# A nanobody against an Actinomyces tetratricopeptide repeat protein

The surface this nanobody covers is mostly helical, with leucines and aromatic rings set among asparagines, threonines and aspartates. It belongs to a tetratricopeptide repeat protein from Actinomyces, possibly one domain of a longer chain. Every structure and binding outcome here comes from computation, not experiment.

Target: NLLGTNHPLTLTTQDNLASAYQATGRLDEAIPLFEQTLADRTRTLGPNHPQTLLSSNNLAGAYWHAGRLDEAIPMFEQTLKDFENLLGTNHPLTLTTQDNLAIAYRTAGRLDEAIPLFEQTLEDFENLFGPNHTDTLTTQANLANAYRAAGRIEDAEKLFERPSGTEEDEQNGTKDDSDQETSH

Starting nanobody: QVQLQESGGGSVQAGGSLTLSCAASGYTSSLIAMGWFRQAPGKENEGVAAIDLLDGDTTYADSVKGRFTISRDNAKDTVYLRMNSLKPEDTAIYYCASAILPRLGGDNNVYWGQGTQVTVSS

Backbone model:
Amino acid sequence: NLLGTNHPLTLTTQDNLASAYQATGRLDEAIPLFEQTLADRTRTLGPNHPQTLLSSNNLAGAYWHAGRLDEAIPMFEQTLKDFENLLGTNHPLTLTTQDNLAIAYRTAGRLDEAIPLFEQTLEDFENLFGPNHTDTLTTQANLANAYRAAGRIEDAEKLFERPSGTEEDEQNGTKDDSDQETSH
Amino acid sequence: QVQLQESGGGSVQAGGSLTLSCAASGYTSSLIAMGWFRQAPGKENEGVAAIDLLDGDTTYADSVKGRFTISRDNAKDTVYLRMNSLKPEDTAIYYCASAILPRLGGDNNVYWGQGTQVTVSS
């Protein structure tokens, strides 16, 4: 039972379906649903409404998953600007979008743009939530991957070193202030 | 990952009231909206009510307007569904759902609770 094509509750359900398609690799089904949701929210809620910006992020993410970086990157750039205007530069939603843009730059091999953006995002999450918060650790891992892609292995390793090395005589690559994340 | 904990379900006679609550925990910095869906036996999942966590706008299904109210605790990531004038057709499993702004490479942008049963008897 649909509540109507453009009802806000229907649009939330549509995002659920599109996200499920994306998670299973069915991008041909996911992208049209994300496009429709963005268009409908833009019309009903306006281009600057938080739910409209969520739809922009989701569609850009779907383009990124599909390897359509020429579409994803400009959309993330605009979405970041819009979140900055709406919520400010230090809001967690703005910082999450900023990290997504940096990930898209990294995927495109644009490391000169990705790395400074990850560095700023990491600093801002550290200031906001501290060094052990999930958001901070996620951006830290993303930055490390960007450093590695740029051949800056020492810089990547330094992200995980403890600030003081005098507490123990440990000198291998496992001395971190947090658990190393293993990708799945 | 966001974890959603529902409470407040139960049995009530027609005309009665119940209030459901849903507390979000974990990775809540990216929450955009929260809401309630329900699934009656043999029926499809139906949106009931939603609230935007940034501007407070609320949305209701036509079948519950005037009887149900969604609200939030300004100090916490918790939403409530106050259900008044309950009818037997409101009998369903009620699910809390949340929408977050996802990080690329992350798992999900929508999270669901496990559901809480509401039974309205004649």
């Amino acid at each position: 039972n649909l509540l109507g094509t453009n009802h806000p509750l229907t649009l939330t359900t549509q995002d659920n379906l599109a996200s499920a398609y994306q998670a299973t690799g069915r991008l041909d089904e996911a992208i049209p649903l994300f496009e429709q949701t963005l268009a409908d929210r833009t019309r009903t809620l306006g281009p600057n409404h938080p739910q409209t910006l969520l739809s922009s992020n989701n569609l850009a993410g779907a383009y990124w998953h599909a390897g359509r970086l020429d579409e994803a990157i400009p959309m993330f750039e605009q979405t970041l600007k819009d979140f900055e205007n709406l919520l400010g530069t230090n809001h967690p939603l703005t910082l999450t979008t900023q990290d997504n843009l940096a990930i898209a730059y990294r995927t495109a091999g644009r490391l000169d743009e990705a790395i400074p953006l990850f560095e700023q995002t990491l600093e801002d999450f550290e200031n906001l939530f501290g060094p052990n918060h999930t958001d901070t650790l996620t951006t830290q891992a993303n930055l490390a991957n960007a450093y590695r892609a740029a051949g800056r292995i020492e810089d990547a390793e330094k992200l995980f070193e403890r600030p003081s090395g005098t507490e123990e005589d440990e000198q291998n690559g496992t001395k971190d202030d947090s658990d190393q994340e293993t990708s799945h | 990952q966001v974890q959603l904990q529902e409470s407040g379900g139960g049995s009530v006679q027609a005309g009665g009231s119940l209030t459901l609550s849903c507390a979000a925990s974990g990775y809540t910095s990216s929450l955009i909206a929260m809401g309630w869906f329900r699934q009656a036996p043999g029926k499809e999942n139906e949106g009931v009510a939603a609230i935007d966590l940034l501007d407070g706008d609320t949305t209701y299904a036509d079948s519950v307007k005037g009887r149900f109210t969604i609200s939030r605790d300004n100090a916490k990531d918790t939403v409530y569904l106050r259900m008044n004038s309950l009818k037997p057709e409101d009998t369903a499993i009620y699910y809390c759902a949340s929408a977050i702004l996802p990080r690329l490479g992350g798992d999900n942008n929508v999270y669901w609770g496990q559901g809480t049963q509401v039974t309205v008897s004649s």

Residues are numbered sequentially along each chain, not by an antibody scheme. Each variant is compared with the baseline, the best design up to that point.

1. p.Leu104Pro, in CDR3, is predicted to impair binding. Proline keeps leucine's packing against target Trp64, Phe76, Asn100 and Ile103, but has no backbone NH and loses the hydrogen bond to Asn100. That probably contributes, as may the neighboring binder Arg103 losing its bond to target Thr139.

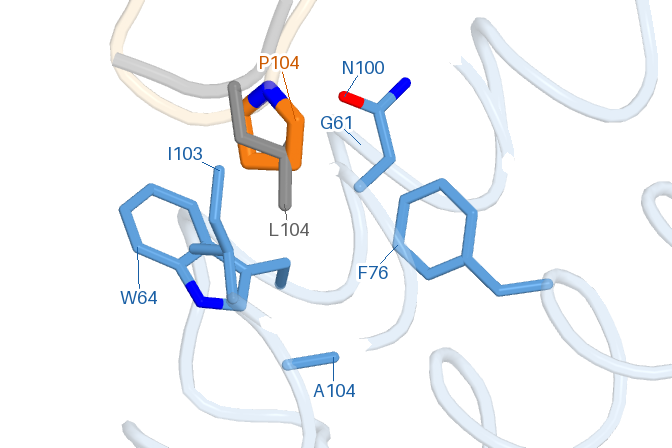
p.Leu104Pro near Trp64, Phe76 and Asn100, with the old side chain gray, the new one orange and target residues blue. Throughout, dashed lines are the polar contacts of just the one model drawn; some don't hold up in repeat predictions, and the text doesn't count them.

2. p.Ala99Ser, also in CDR3, is predicted to be neutral. Alanine only grazes target Leu54, and serine merely adds light contact with Thr12 and Gln51. Its hydroxyl finds no bonding partner on the target, so there seems little to gain.

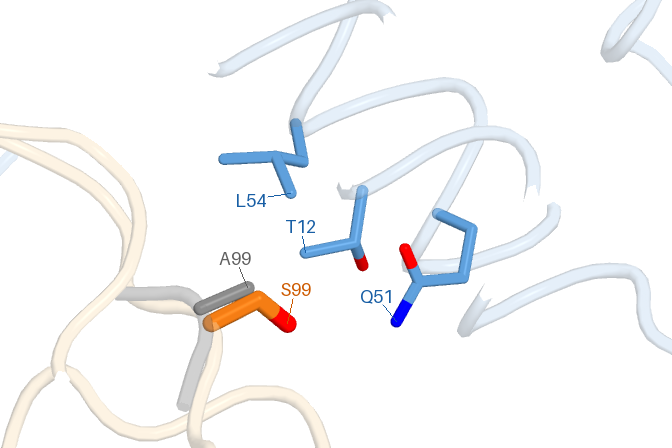
p.Ala99Ser beside target Thr12, Gln51 and Leu54.

3. p.Arg103Leu underperforms in silico. This CDR3 arginine forms salt bridges with target Asp99 and Asp135, hydrogen-bonds to Thr139 and lies against Thr138. Leucine trades all that for packing on Thr96, and an uncharged hydrocarbon is probably a poor match for this acidic patch.

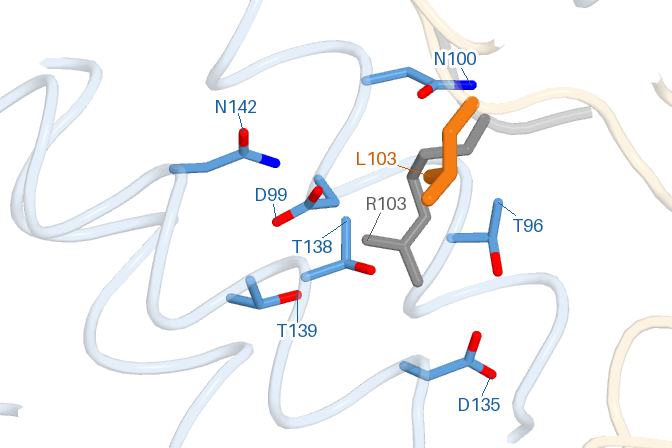
p.Arg103Leu with target Thr96, Asp99, Asp135 and Thr139.

4. p.Leu104Asn is predicted to bind worse. The backbone bond to target Asn100 and the contact with Ile103 survive, but the small polar side chain no longer packs against Trp64 or Phe76. The backbone bond alone is apparently not enough.

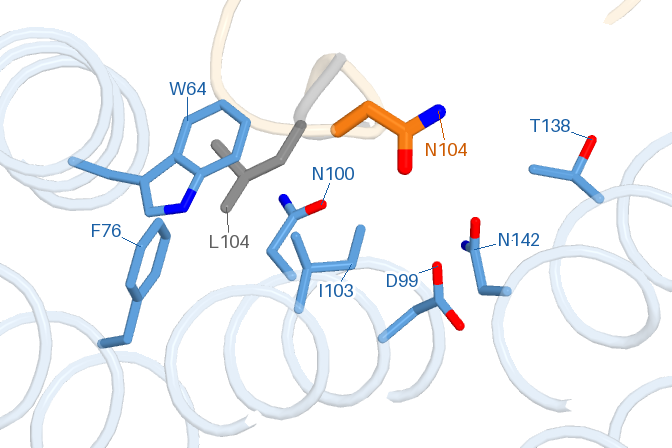
p.Leu104Asn near target Trp64, Phe76, Asn100 and Ile103.

5. p.Leu101Phe, in CDR3, leaves predicted binding about the same. Phenylalanine nestles against the same target residues as leucine: Leu54, Asn57, Phe83, Leu93 and Thr96. This largely hydrophobic pocket seems to accept a ring without rewarding it.

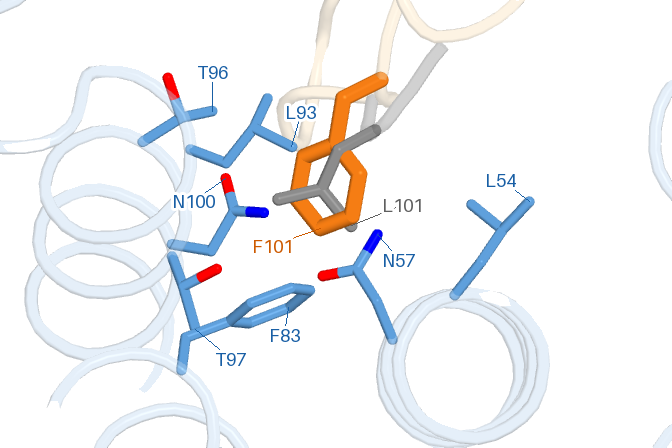
p.Leu101Phe among target Leu54, Phe83, Leu93 and Thr96.

6. p.Arg103Tyr is predicted to be deleterious. Tyrosine packs against target Thr96, Asp99, Ile103 and Thr138 and hydrogen-bonds to Asp99 and Asn142, but the salt bridges go and the nanobody shifts. Neutral hydrogen bonds appear not to replace the positive charge.

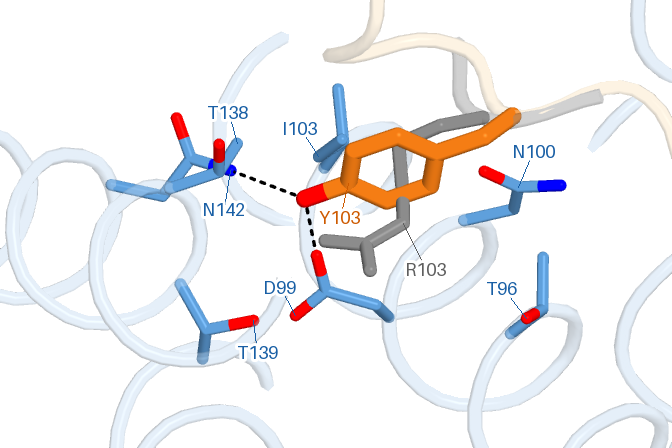
p.Arg103Tyr with target Asp99, Thr138 and Asn142.

7. p.Leu101Asn is predicted to bind far worse. The complex can no longer be modelled reliably, so the new contacts are unknown. A likely cause is the cost of burying a polar amide among target Leu54, Phe83 and Leu93, where both leucine and phenylalanine fit.

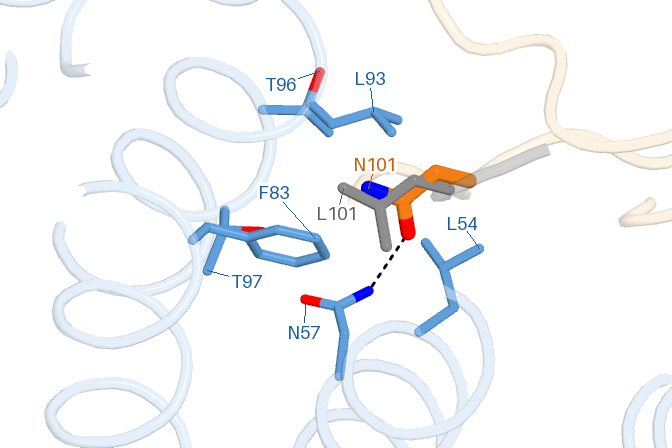
p.Leu101Asn with target Leu54, Phe83 and Leu93.

8. p.Ser29Asn, in CDR1, is predicted to impair binding. Both side chains rest against target Pro92 and Phe129, but only serine hydrogen-bonds to Asp135. Although asparagine can donate hydrogen bonds, its longer reach may not suit the geometry.

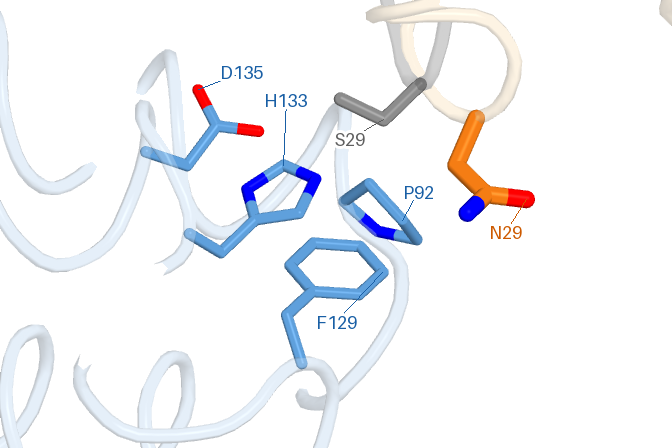
p.Ser29Asn beside target Pro92, Phe129 and Asp135.

9. p.Arg103Thr underperforms the baseline in silico. Threonine just brushes target Thr96 and Asn100, the salt bridges to Asp99 and Asp135 vanish, and the nanobody sits differently. As with leucine and tyrosine, the missing charge is the likely problem.

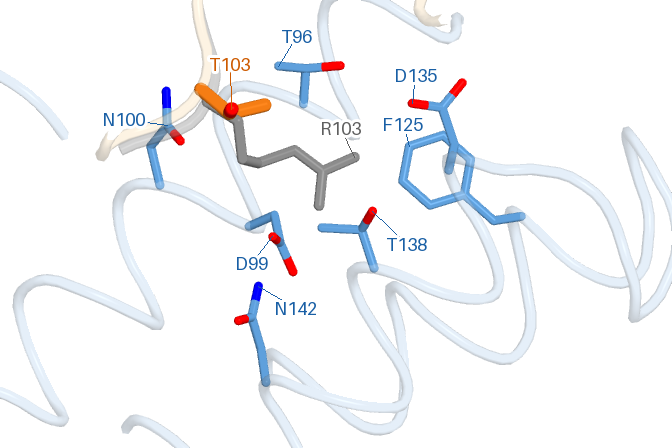
p.Arg103Thr near target Thr96, Asp99, Asn100 and Asp135.

10. p.Val110Tyr, in CDR3, is predicted to be neutral. Tyrosine extends valine's packing on target Asn16 to Thr12 and Asp15, and hydrogen-bonds to Asp15. Meanwhile binder Asp52 loses its bond to target Gln51, and binder Ser29 leaves target Pro92. Gains and losses may cancel, and valine stays.

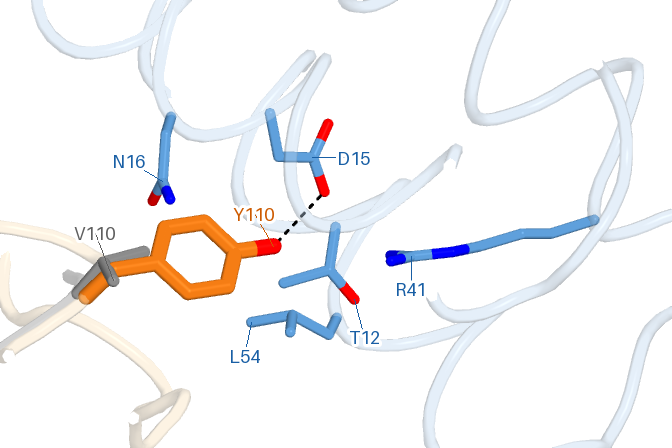
p.Val110Tyr with target Thr12, Asp15 and Asn16.

11. p.Tyr27Gln, in CDR1, is predicted to improve binding and enters the baseline. Tyrosine lies against target Thr134 and Asp135, whereas glutamine keeps the Thr134 contact and hydrogen-bonds to Asp135. A flexible amide may suit this polar edge better than a ring does.

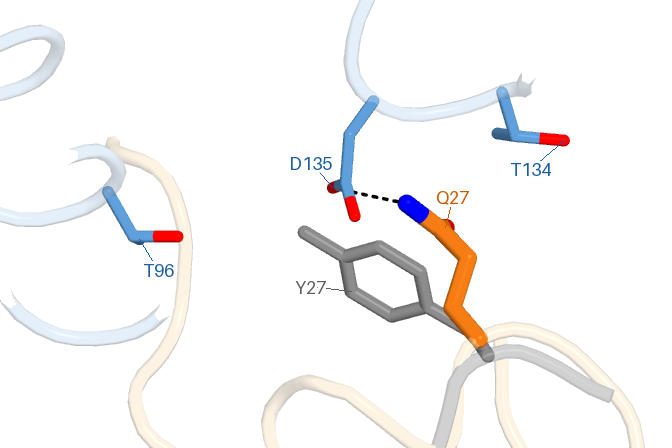
p.Tyr27Gln beside target Thr134 and Asp135.

12. p.Ser29Leu is predicted to bind worse. Leucine still touches target Pro92 and Phe129 but cannot replace serine's hydrogen bond to Asp135, and binder Gln27 loses its own bond to that aspartate. Together with the asparagine result, this suggests the position favors a small hydroxyl side chain.

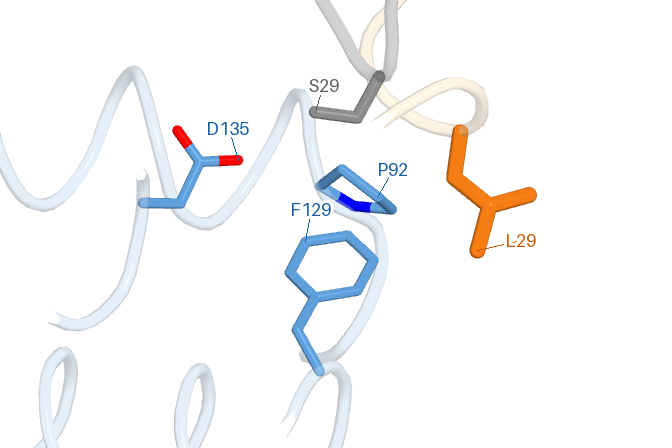
p.Ser29Leu with target Pro92, Phe129 and Asp135.

13. p.Ala33Leu, in CDR1, outperforms the baseline in silico and is carried forward with Gln27. Alanine skims target Gln51, and leucine only skims Gln51 and Thr12, while the bond from binder Gln27 to target Asp135 disappears. The contacts do not explain this gain.

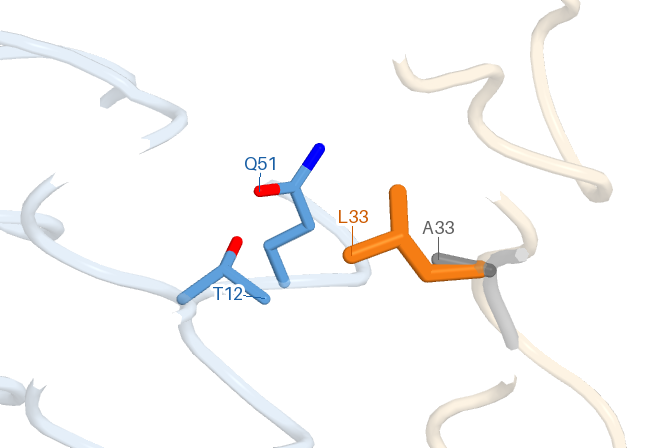
p.Ala33Leu near target Thr12 and Gln51.

14. p.Leu104Tyr is predicted to be deleterious. Tyrosine retains the backbone bond to target Asn100 and contact with Trp64 and Ile103, but stops packing against Phe76 and Asn100. The ring probably fits less snugly than leucine, and a new bond from binder Asp107 to target His65 does not compensate.

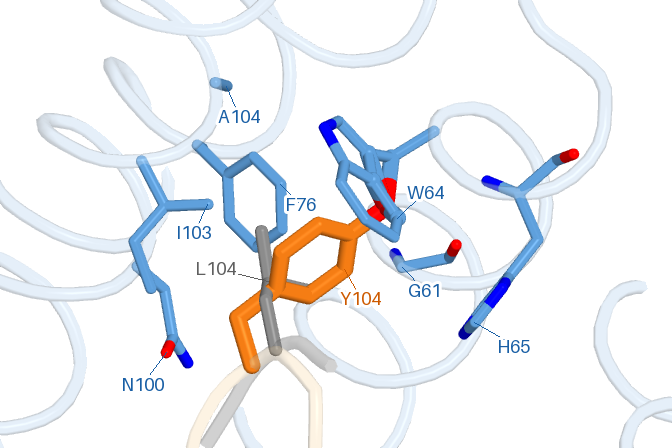
p.Leu104Tyr among target Trp64, His65, Phe76 and Ile103.

15. p.Pro102Ile, in CDR3, is predicted to impair binding. In the current baseline, proline's backbone bonds to target Asn100, and isoleucine keeps that bond and adds one to Asn57. Framework residues gain contacts too, so the interface offers no clear explanation. Proline's rigidity may help hold the loop in shape.

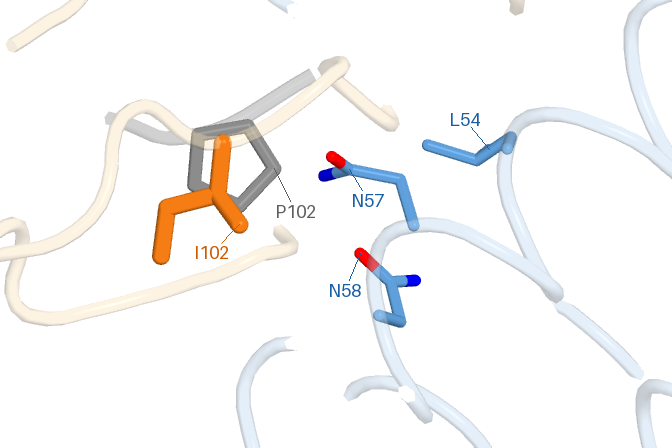
p.Pro102Ile beside target Leu54, Asn57 and Asn58.

16. p.Ala99Leu is predicted to be beneficial and joins Gln27 and Leu33 in the baseline. Where alanine hardly reaches target Leu54, leucine packs against both Leu54 and Asp15, plausibly filling space that serine was too small to fill. In the framework, binder Phe37 gains contact with target Thr12, and binder Trp112 bonds to target Asn16. Both also appear with p.Pro102Ile, so they are unlikely to explain the gain alone.

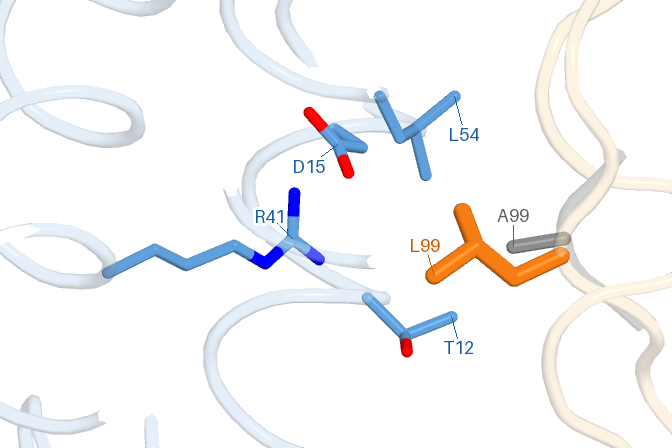
p.Ala99Leu with target Thr12, Asp15 and Leu54.

17. p.Leu104Tyr, now on the baseline containing Leu99, is predicted to bind far worse. Tyrosine again gives up packing on target Phe76 and Asn100. Binder Gly106 and Asp107 gain hydrogen bonds, but framework Phe37 and Trp112 lose their contacts with target Thr12 and Asn16. That wider disruption may explain the larger penalty.

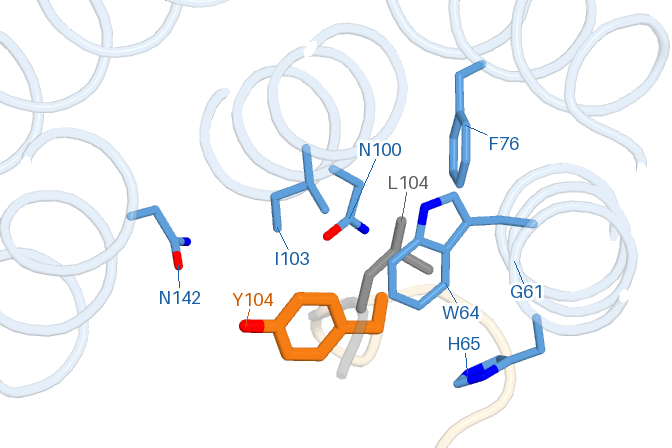
p.Leu104Tyr near target Trp64, Phe76, Asn100 and Ile103.

The best design is variant 16, p.Tyr27Gln + p.Ala33Leu + p.Ala99Leu. Its interface is modelled with confidence, and it is predicted to bind far better than the starting nanobody.

Final nanobody: QVQLQESGGGSVQAGGSLTLSCAASGQTSSLILMGWFRQAPGKENEGVAAIDLLDGDTTYADSVKGRFTISRDNAKDTVYLRMNSLKPEDTAIYYCASLILPRLGGDNNVYWGQGTQVTVSS

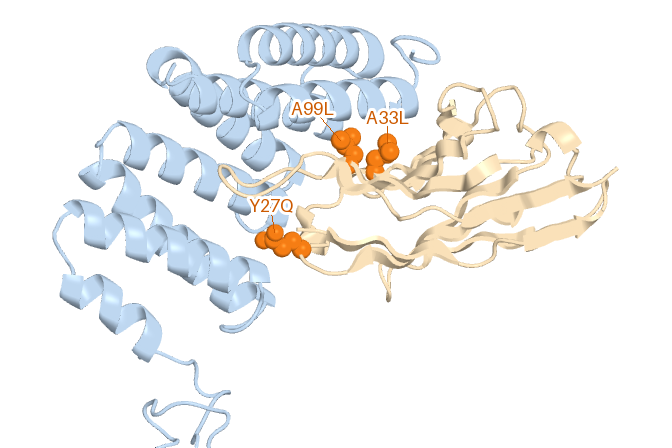
The final complex, with the target pale blue, the binder pale orange and the substituted side chains as orange spheres.

The predictions favor a binder that leans on CDR3. Binder position 101 needs a hydrophobic side chain, leucine or phenylalanine, for the pocket around target Leu54, Phe83 and Leu93. Position 102 does better with proline than isoleucine. Position 103 favors arginine, whose charge pairs with target Asp99 and Asp135. Position 104 favors leucine, which both packs against target Trp64 and Phe76 and keeps a backbone bond to Asn100.

Around that core, the models prefer leucine at binder position 99 to reach target Leu54, and serine at 29 to bond with target Asp135. They also prefer glutamine at 27 and leucine at 33, although neither has substantial target contacts in the final model. Position 110 tolerates valine or tyrosine.

The predictions argue against a polar residue at binder position 101, an uncharged one at 103, a bulkier one at 29, and proline, asparagine or tyrosine at 104. Extra contacts elsewhere do not make up for disturbing these positions.